Variants of a nanobody against a DUF1797 family protein

The target was a DUF1797 family protein from Bacillaceae: MEFAKIRHLAEELKEVPYIGSDVTHVFKLEDRKLLSLKYSRDLKLFQVTRIEGQIVTDYTQAEQAAAEIQYVLESYSEK

The starting nanobody, numbered sequentially rather than by an antibody scheme, was: EVQLVESGGGVVQPGGSLRLSCAASGFSLSIYSAYWYRQAAGIERELIASIKLSGRIYYVDSVKGRFTISRDNSENTMYLQMNSLRAEDTGLYYCAAERQIRDPYVETIAEYWGQGTLVTVSS

Backbone model:
Amino acid sequence: MEFAKIRHLAEELKEVPYIGSDVTHVFKLEDRKLLSLKYSRDLKLFQVTRIEGQIVTDYTQAEQAAAEIQYVLESYSEK
Amino acid sequence: EVQLVESGGGVVQPGGSLRLSCAASGFSLSIYSAYWYRQAAGIERELIASIKLSGRIYYVDSVKGRFTISRDNSENTMYLQMNSLRAEDTGLYYCAAERQIRDPYVETIAEYWGQGTLVTVSS
């Protein structure tokens, strides 16, 4: 998946409106769910969750979140 | 910008009726599952009615036969017709919309909420 597309999906999350509204992108390869991406308006942070192990990493910028997502997806493809 | 805006709340006597509206902007409600929740003071928010994208409808037991959920895609609006209102129906009523978009590489789960409209049933 292209970095530019992942970054666009992250930027869209900042446009989600008020009050508990939530949009989650779940990234997968061959039906295996690997990561999820959310934006916390309260913290003003992108939250990337590695679904295996439930490890959450926070980023202030969409580009940083997109870079981790791309890295993980690439590391799982073709081994 | 994506928004859900509830309207139609107010004060009504027991046995009365109200029709709530939930108008969507920035997205098409016709491709979302739609939900009504209510929250009475000091109580957790409760799902009371839903209409799934498939057309399947749900009501919580306490409102069955009294409340009717419907959707008008041409107006991008969902409704809740509330009849035979009781004091226990008093609360803040929220609409919500949810969609799962499935793609080979990414699945998007979108859940949007309105700000709520107040319903007071008192004599």

All structures and binding outcomes here came from computed models of the complex, not from measurements.

1. E107A, in the nanobody's CDR3, was predicted to impair binding relative to the starting design, which remained the reference (the best design so far). The glutamate had made a backbone hydrogen bond with target V26 and a salt bridge with target K33. Alanine cannot supply that charge, which may be why the variant had no reliably modelled position on the target.

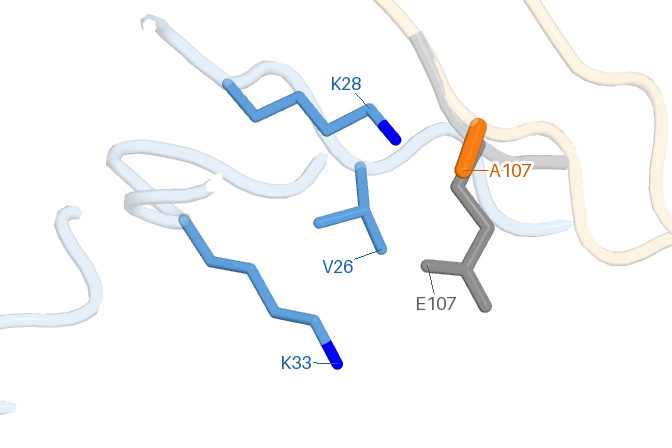
E107A, with the old side chain in gray, the new one in orange, and target V26, K28 and K33 in blue. Only one of the repeated predictions is pictured each time, with dashes for its possible hydrogen bonds; the text follows the consensus of the predictions, so the two can differ.

2. E107D was predicted to improve binding and became the reference. The shorter aspartate kept the backbone bond to target V26, but packed against target K28 and formed its salt bridge there instead of with K33. Nanobody framework residue W113 also gained a backbone hydrogen bond with target G20. Holding the negative charge closer to the main chain appeared to suit this site.

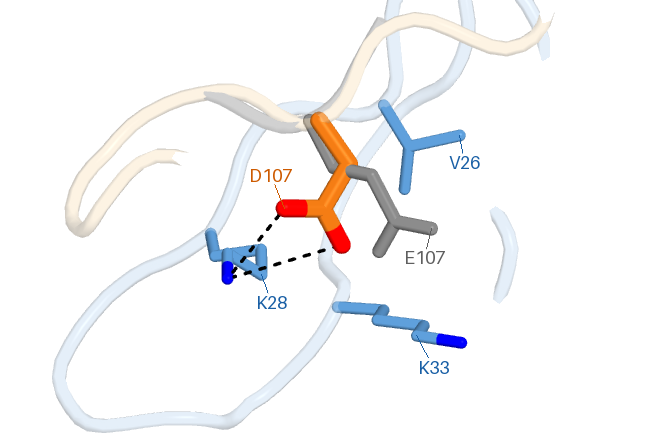
E107D beside target V26, K28 and K33.

3. Y112N, further along CDR3, was strongly disfavored by the calculation. The tyrosine had rested against target Y18 and S21, and with asparagine the complex could not be modelled with confidence. Losing the broad aromatic surface was a plausible cause in this sequence background.

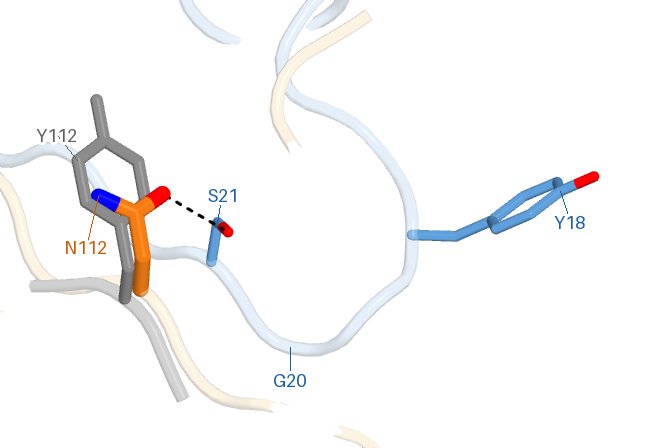
Y112N with target Y18, G20 and S21.

4. With V106Y+D107G, computed binding went down sharply. Nanobody V106 had nestled among target M1, L9, H25 and F27, while D107 had paired with target K28. No dependable binding mode emerged for the variant. Tyrosine may have been too bulky, and glycine removed the charge while loosening the backbone, but the two effects could not be separated.

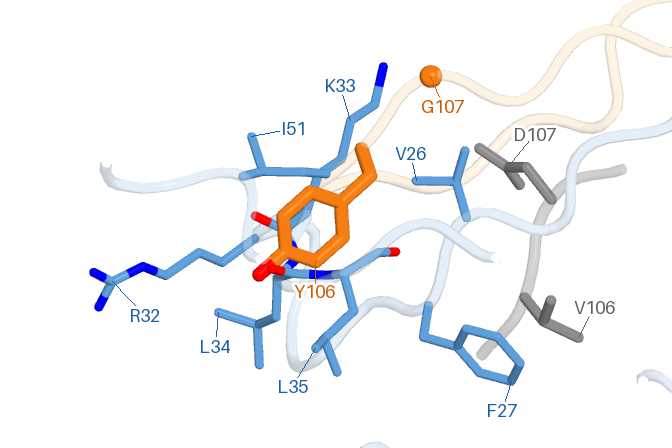
V106Y+D107G laid onto the earlier design's pose, with target residues including V26, F27, K33 and L35.

5. D107R was predicted to bind much worse than the reference. It replaced the acidic partner of target K28 with a long, positively charged side chain, and the nanobody's placement became uncertain. Repulsion was a reasonable inference, since acids at this position had paired with either K28 or K33 of the target.

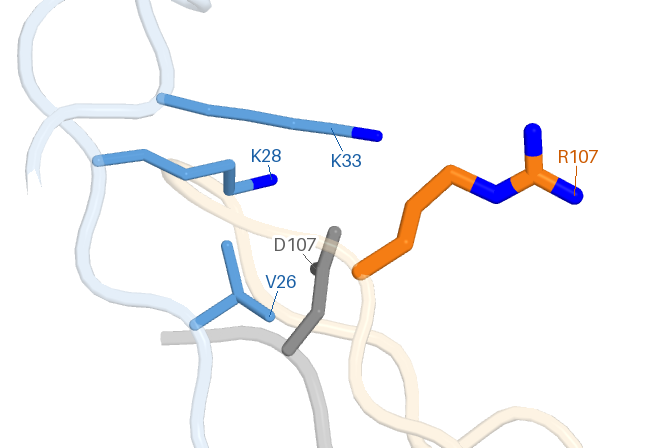
D107R superimposed on the earlier design's pose, near target V26, K28 and K33.

6. Y105F, in CDR3, left computed binding about the same, so the reference kept its tyrosine. Both residues packed against target M1 and made a backbone hydrogen bond with target K28. The hydroxyl group, the only difference between them, seemed to contribute little.

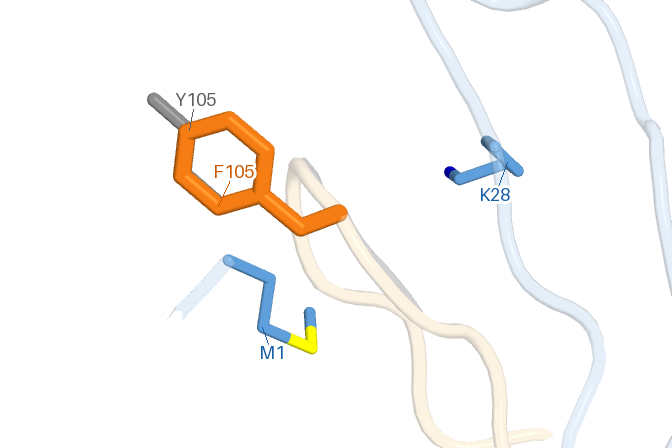
Y105F next to target M1 and K28.

7. V106H underperformed in silico by a wide margin. Valine had occupied the largely hydrophobic patch formed by target M1, L9, H25 and F27, whereas the histidine variant gave no convincing complex. A larger, more polar ring probably fitted poorly where a compact nonpolar side chain had sat.

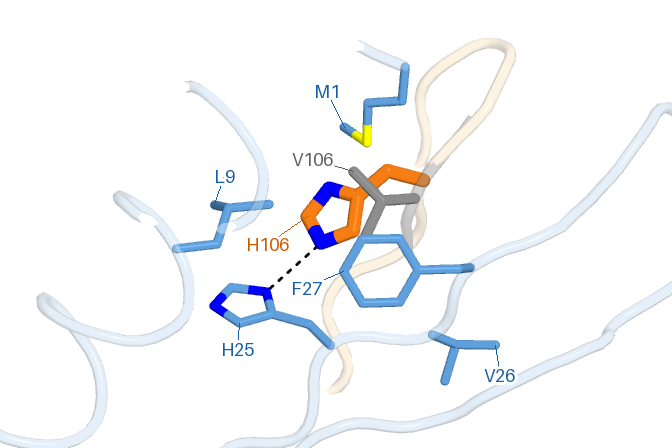
V106H among target M1, L9, H25, V26 and F27.

8. D107N+T108L was predicted to impair binding severely. In the reference, D107 had formed the salt bridge with target K28, and T108 had both packed against and hydrogen-bonded to target H25. Asparagine kept roughly the shape of aspartate without its charge, and leucine lacked threonine's hydroxyl. The variant could not be placed reliably, and either change might have been responsible.

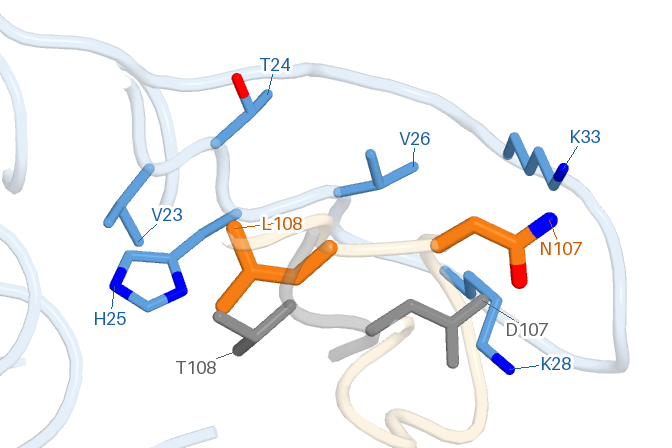
D107N+T108L laid onto the earlier design's pose, with target residues including H25, V26 and K28.

9. A110V, also in CDR3, was favored by the calculation and joined D107 in the reference. Alanine had only grazed target D22 and V23, while valine packed against V23. Its extra methyl groups probably filled a gap, and its preference for extended backbone shapes may have helped a segment that ran alongside a target strand.

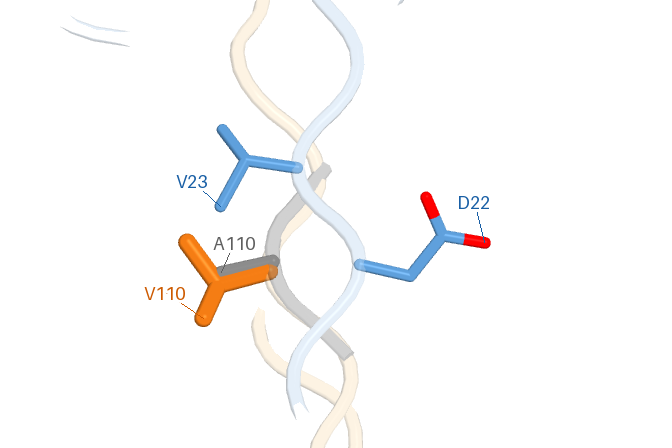
A110V opposite target D22 and V23.

10. Y105D made no appreciable difference to predicted binding and was not kept. Aspartate preserved both the contact with target M1 and the backbone hydrogen bond with target K28. That a small acid could stand in for an aromatic ring suggested that this position worked mainly through its backbone.

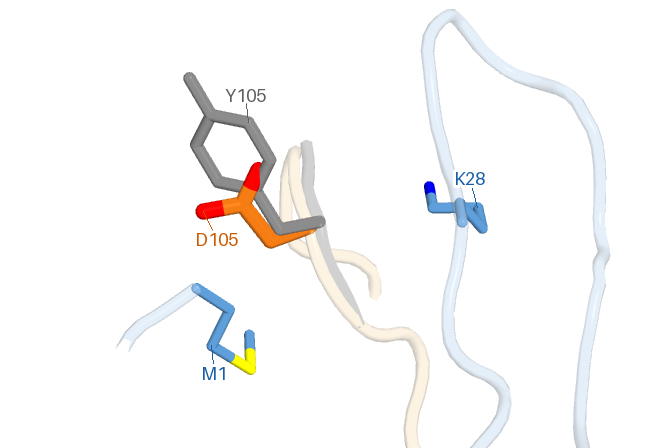
Y105D next to target M1 and K28.

11. D103E+Y112N outperformed the reference in silico, and both CDR3 changes were carried forward. The longer E103 kept the hydrogen bond that D103 had made to target K28 and added a salt bridge with K5, on a target helix. N112 exchanged tyrosine's packing against target Y18 and S21 for a hydrogen bond to S21. In the framework, V2 lost its contact with target Y18, and W113 its backbone bond with target G20. Y112N alone had been strongly disfavored in trial 3, so its effect apparently depended on context. The new salt bridge may have compensated, but V110 was also present by now and D103E was not tested alone, so neither change could take the credit.

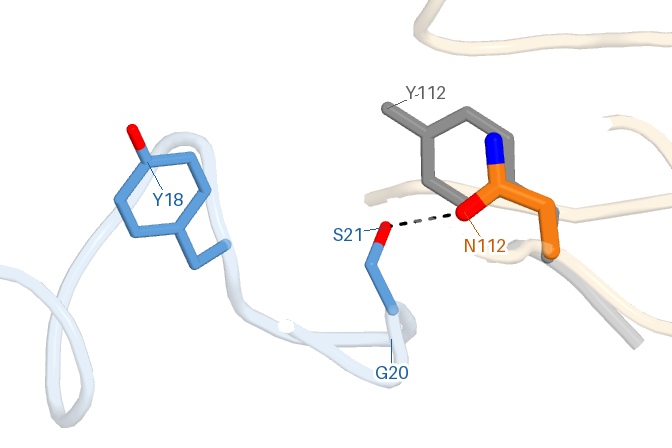
The Y112N change of this pair, with target Y18, G20 and S21.

12. I109N, in the middle of the strand-paired stretch of CDR3, sent computed binding down steeply. Isoleucine and asparagine made the same backbone hydrogen bond with target T24, so the contacts did not explain the loss. One possibility was that isoleucine, which branches at its beta carbon, held the strand shape better.

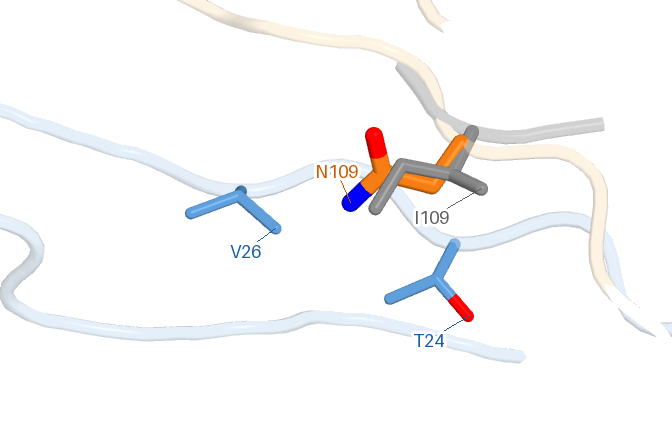
I109N alongside target T24 and V26.

13. T108P+I109V was heavily disfavored by the calculation. Nanobody T108 had engaged target H25 and I109 had paired with the backbone of target T24, but the variant had no well-defined bound arrangement. Proline lacks both a hydroxyl and a backbone NH and tends to disrupt strands. It was a natural suspect, although the milder-looking I109V could not be cleared.

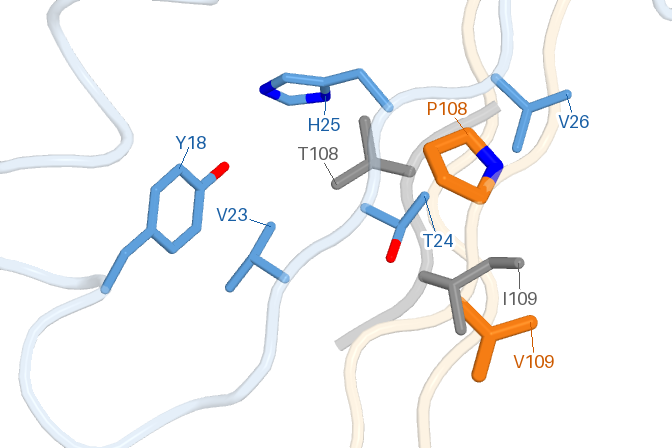
T108P+I109V superimposed on the earlier design's pose, with target Y18 and V23 through V26.

14. T108N+E111K was predicted to bind worse. N108 still hydrogen-bonded to target H25 but lost threonine's packing there. K111 kept the backbone bond with target D22 and removed the close approach of two negative charges. Elsewhere, nanobody I109 gained packing against target V26 and W113 gained hydrogen bonds with target G20 and D22, while V110 came away from target V23. The lost packing may have outweighed these gains, though neither change was isolated.

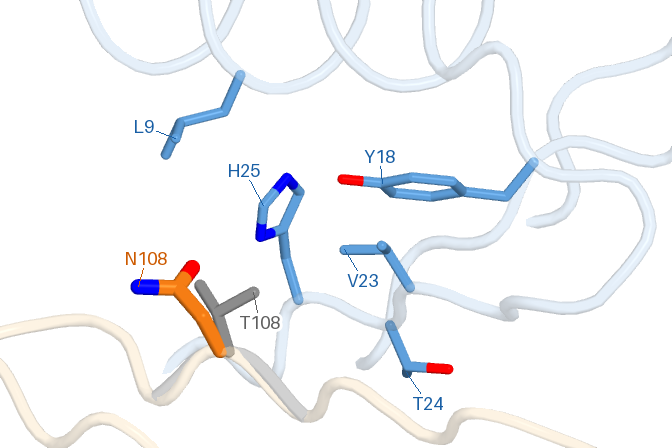
The T108N change of this pair, with target L9, Y18, V23, T24 and H25.

15. I109L greatly underperformed the reference in silico. Leucine kept the backbone bond with target T24 and added packing against V26. The nanobody framework also gained contacts, V2 with target P17 and Y18 and L4 with target S21. However, E103 lost its hydrogen bond to target K28, V110 lost its packing against target V23, and the charge of E111 no longer lay near target D22. Simply moving the side chain's branch point appeared to shift how the nanobody sat.

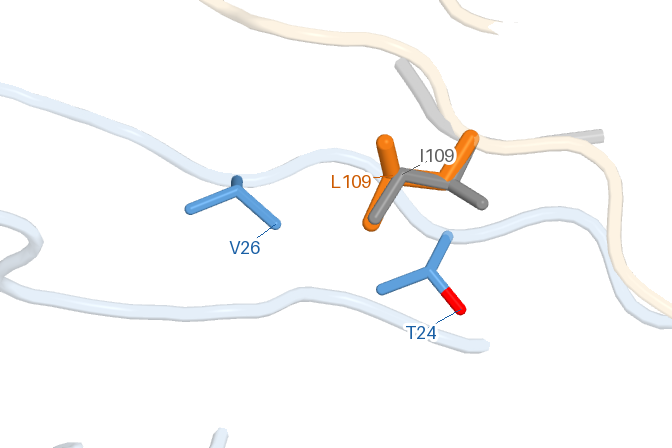
I109L alongside target T24 and V26.

16. K52L+V110A was predicted to bind far worse. K52, in CDR2, had made no consistent contact with the target, whereas V110 had packed against target V23. The variant's binding geometry was left unresolved. A cost for returning to alanine agreed with trial 9, but an indirect effect of K52L could have added to it.

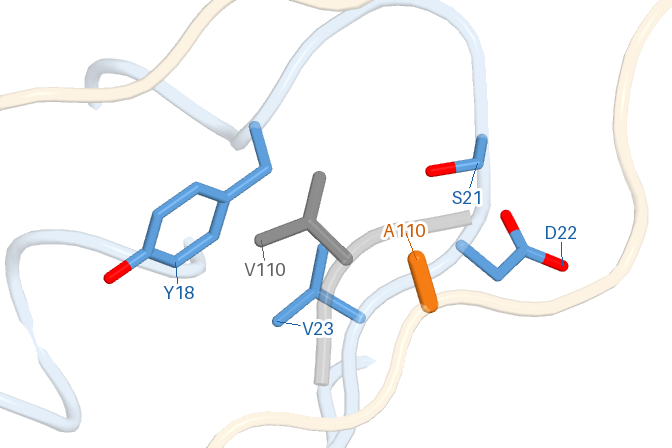
The V110A change of this pair, with target Y18, S21, D22 and V23.

17. For Y105G+I109V, computed binding went down a long way. In the reference, Y105 had lain against target M1 and L29 and paired with the backbone of K28, while I109 had paired with target T24. No trustworthy complex was obtained. Glycine may have been too flexible at a position that had accepted phenylalanine and aspartate, or valine may have been another poor substitute for I109.

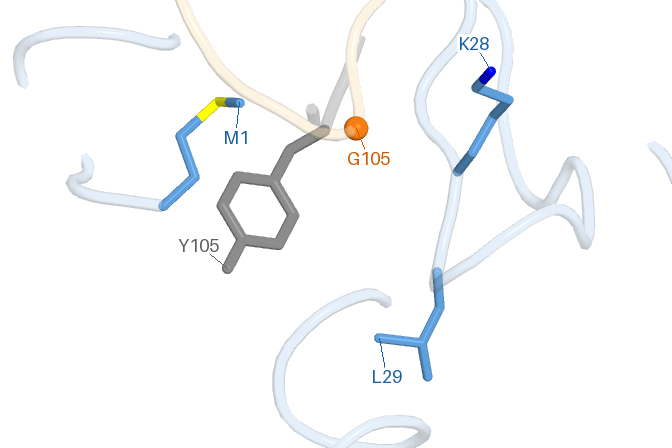
The Y105G change of this pair, with target M1, K28 and L29.

18. I109E was predicted to impair binding greatly. Glutamate retained the backbone bond with target T24 and packed against V26. New contacts linked nanobody E1, L4 and N112 to target I19, S21 and G20, respectively. As with leucine, nanobody E103 lost its bond to target K28, V110 left target V23, and the charge of E111 moved away from target D22. Such similar shifts from chemically different residues suggested that the loss of isoleucine's shape mattered most.

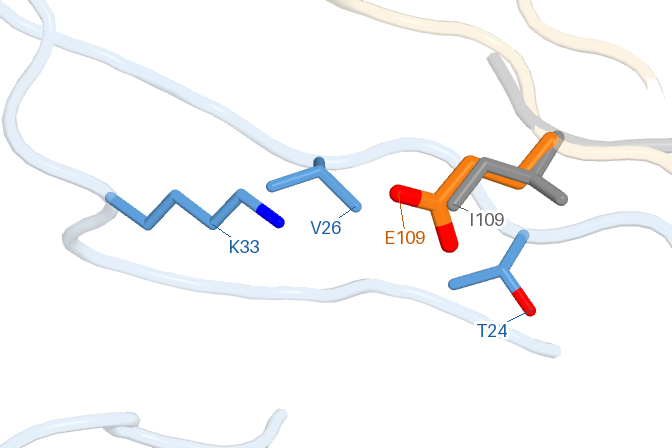
I109E with target T24, V26 and K33.

19. V110F was strongly disfavored by the calculation. Phenylalanine still packed against target V23 and also reached Y18, but nanobody E103 lost its salt bridge with target K5. The large ring may have displaced CDR3 enough to affect that distant contact. With alanine apparently too small, valine looked the closest fit of the three.

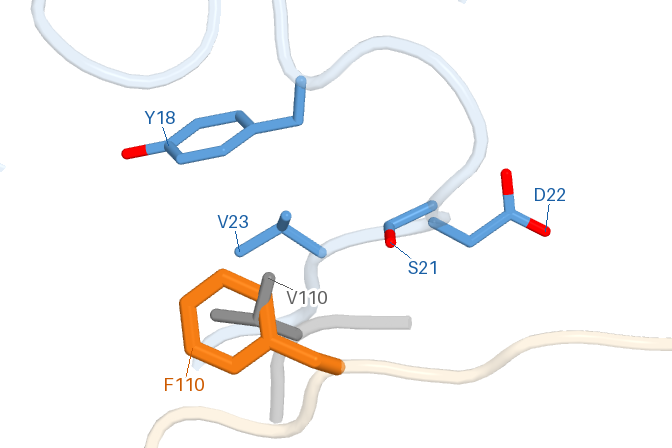
V110F with target Y18, S21, D22 and V23.

The best design overall came from trial 11. It carried D103E+E107D+A110V+Y112N, had a confidently modelled interface, and was predicted to bind far better than the start.

Its sequence was: EVQLVESGGGVVQPGGSLRLSCAASGFSLSIYSAYWYRQAAGIERELIASIKLSGRIYYVDSVKGRFTISRDNSENTMYLQMNSLRAEDTGLYYCAAERQIREPYVDTIVENWGQGTLVTVSS

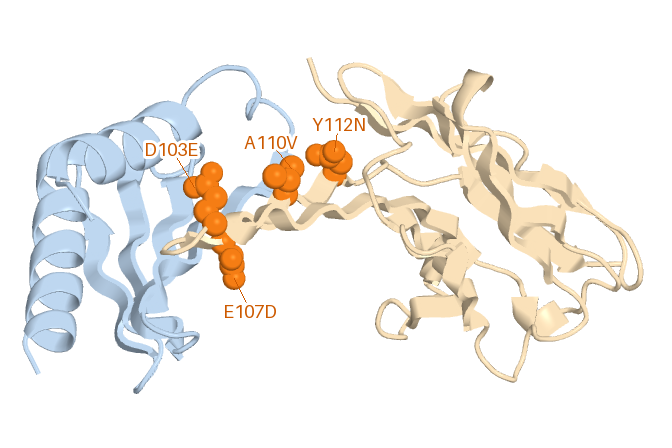
The whole final complex, with the target in pale blue, the nanobody in pale orange, and side chains that differ from the start as orange spheres.

For this target, the predictions favored a CDR3 lying along the strand from D22 to K28, with nanobody positions 105, 107, 109 and 111 pairing backbone to backbone with target K28, V26, T24 and D22. Compact, beta-branched side chains were preferred along that stretch: V106 in the patch of target M1, L9, H25 and F27, V110 against target V23, and isoleucine at 109, although its contacts did not show why. Threonine at 108 suited target H25, but its replacements were tested only in pairs.

The predictions also favored acids facing the target's lysines, with aspartate at 107 for K28 and, as part of a joint change, glutamate at 103 for K5. Asparagine at 112, bonded to target S21, was favored only alongside E103 and V110. Position 105 was more permissive, accepting tyrosine, phenylalanine or aspartate. The calculations argued against removing or reversing the charge at 107, placing bulky rings at 106 or 110, and replacing I109 even with leucine. Glycine or proline within the paired strand also looked risky, though both appeared only with other changes.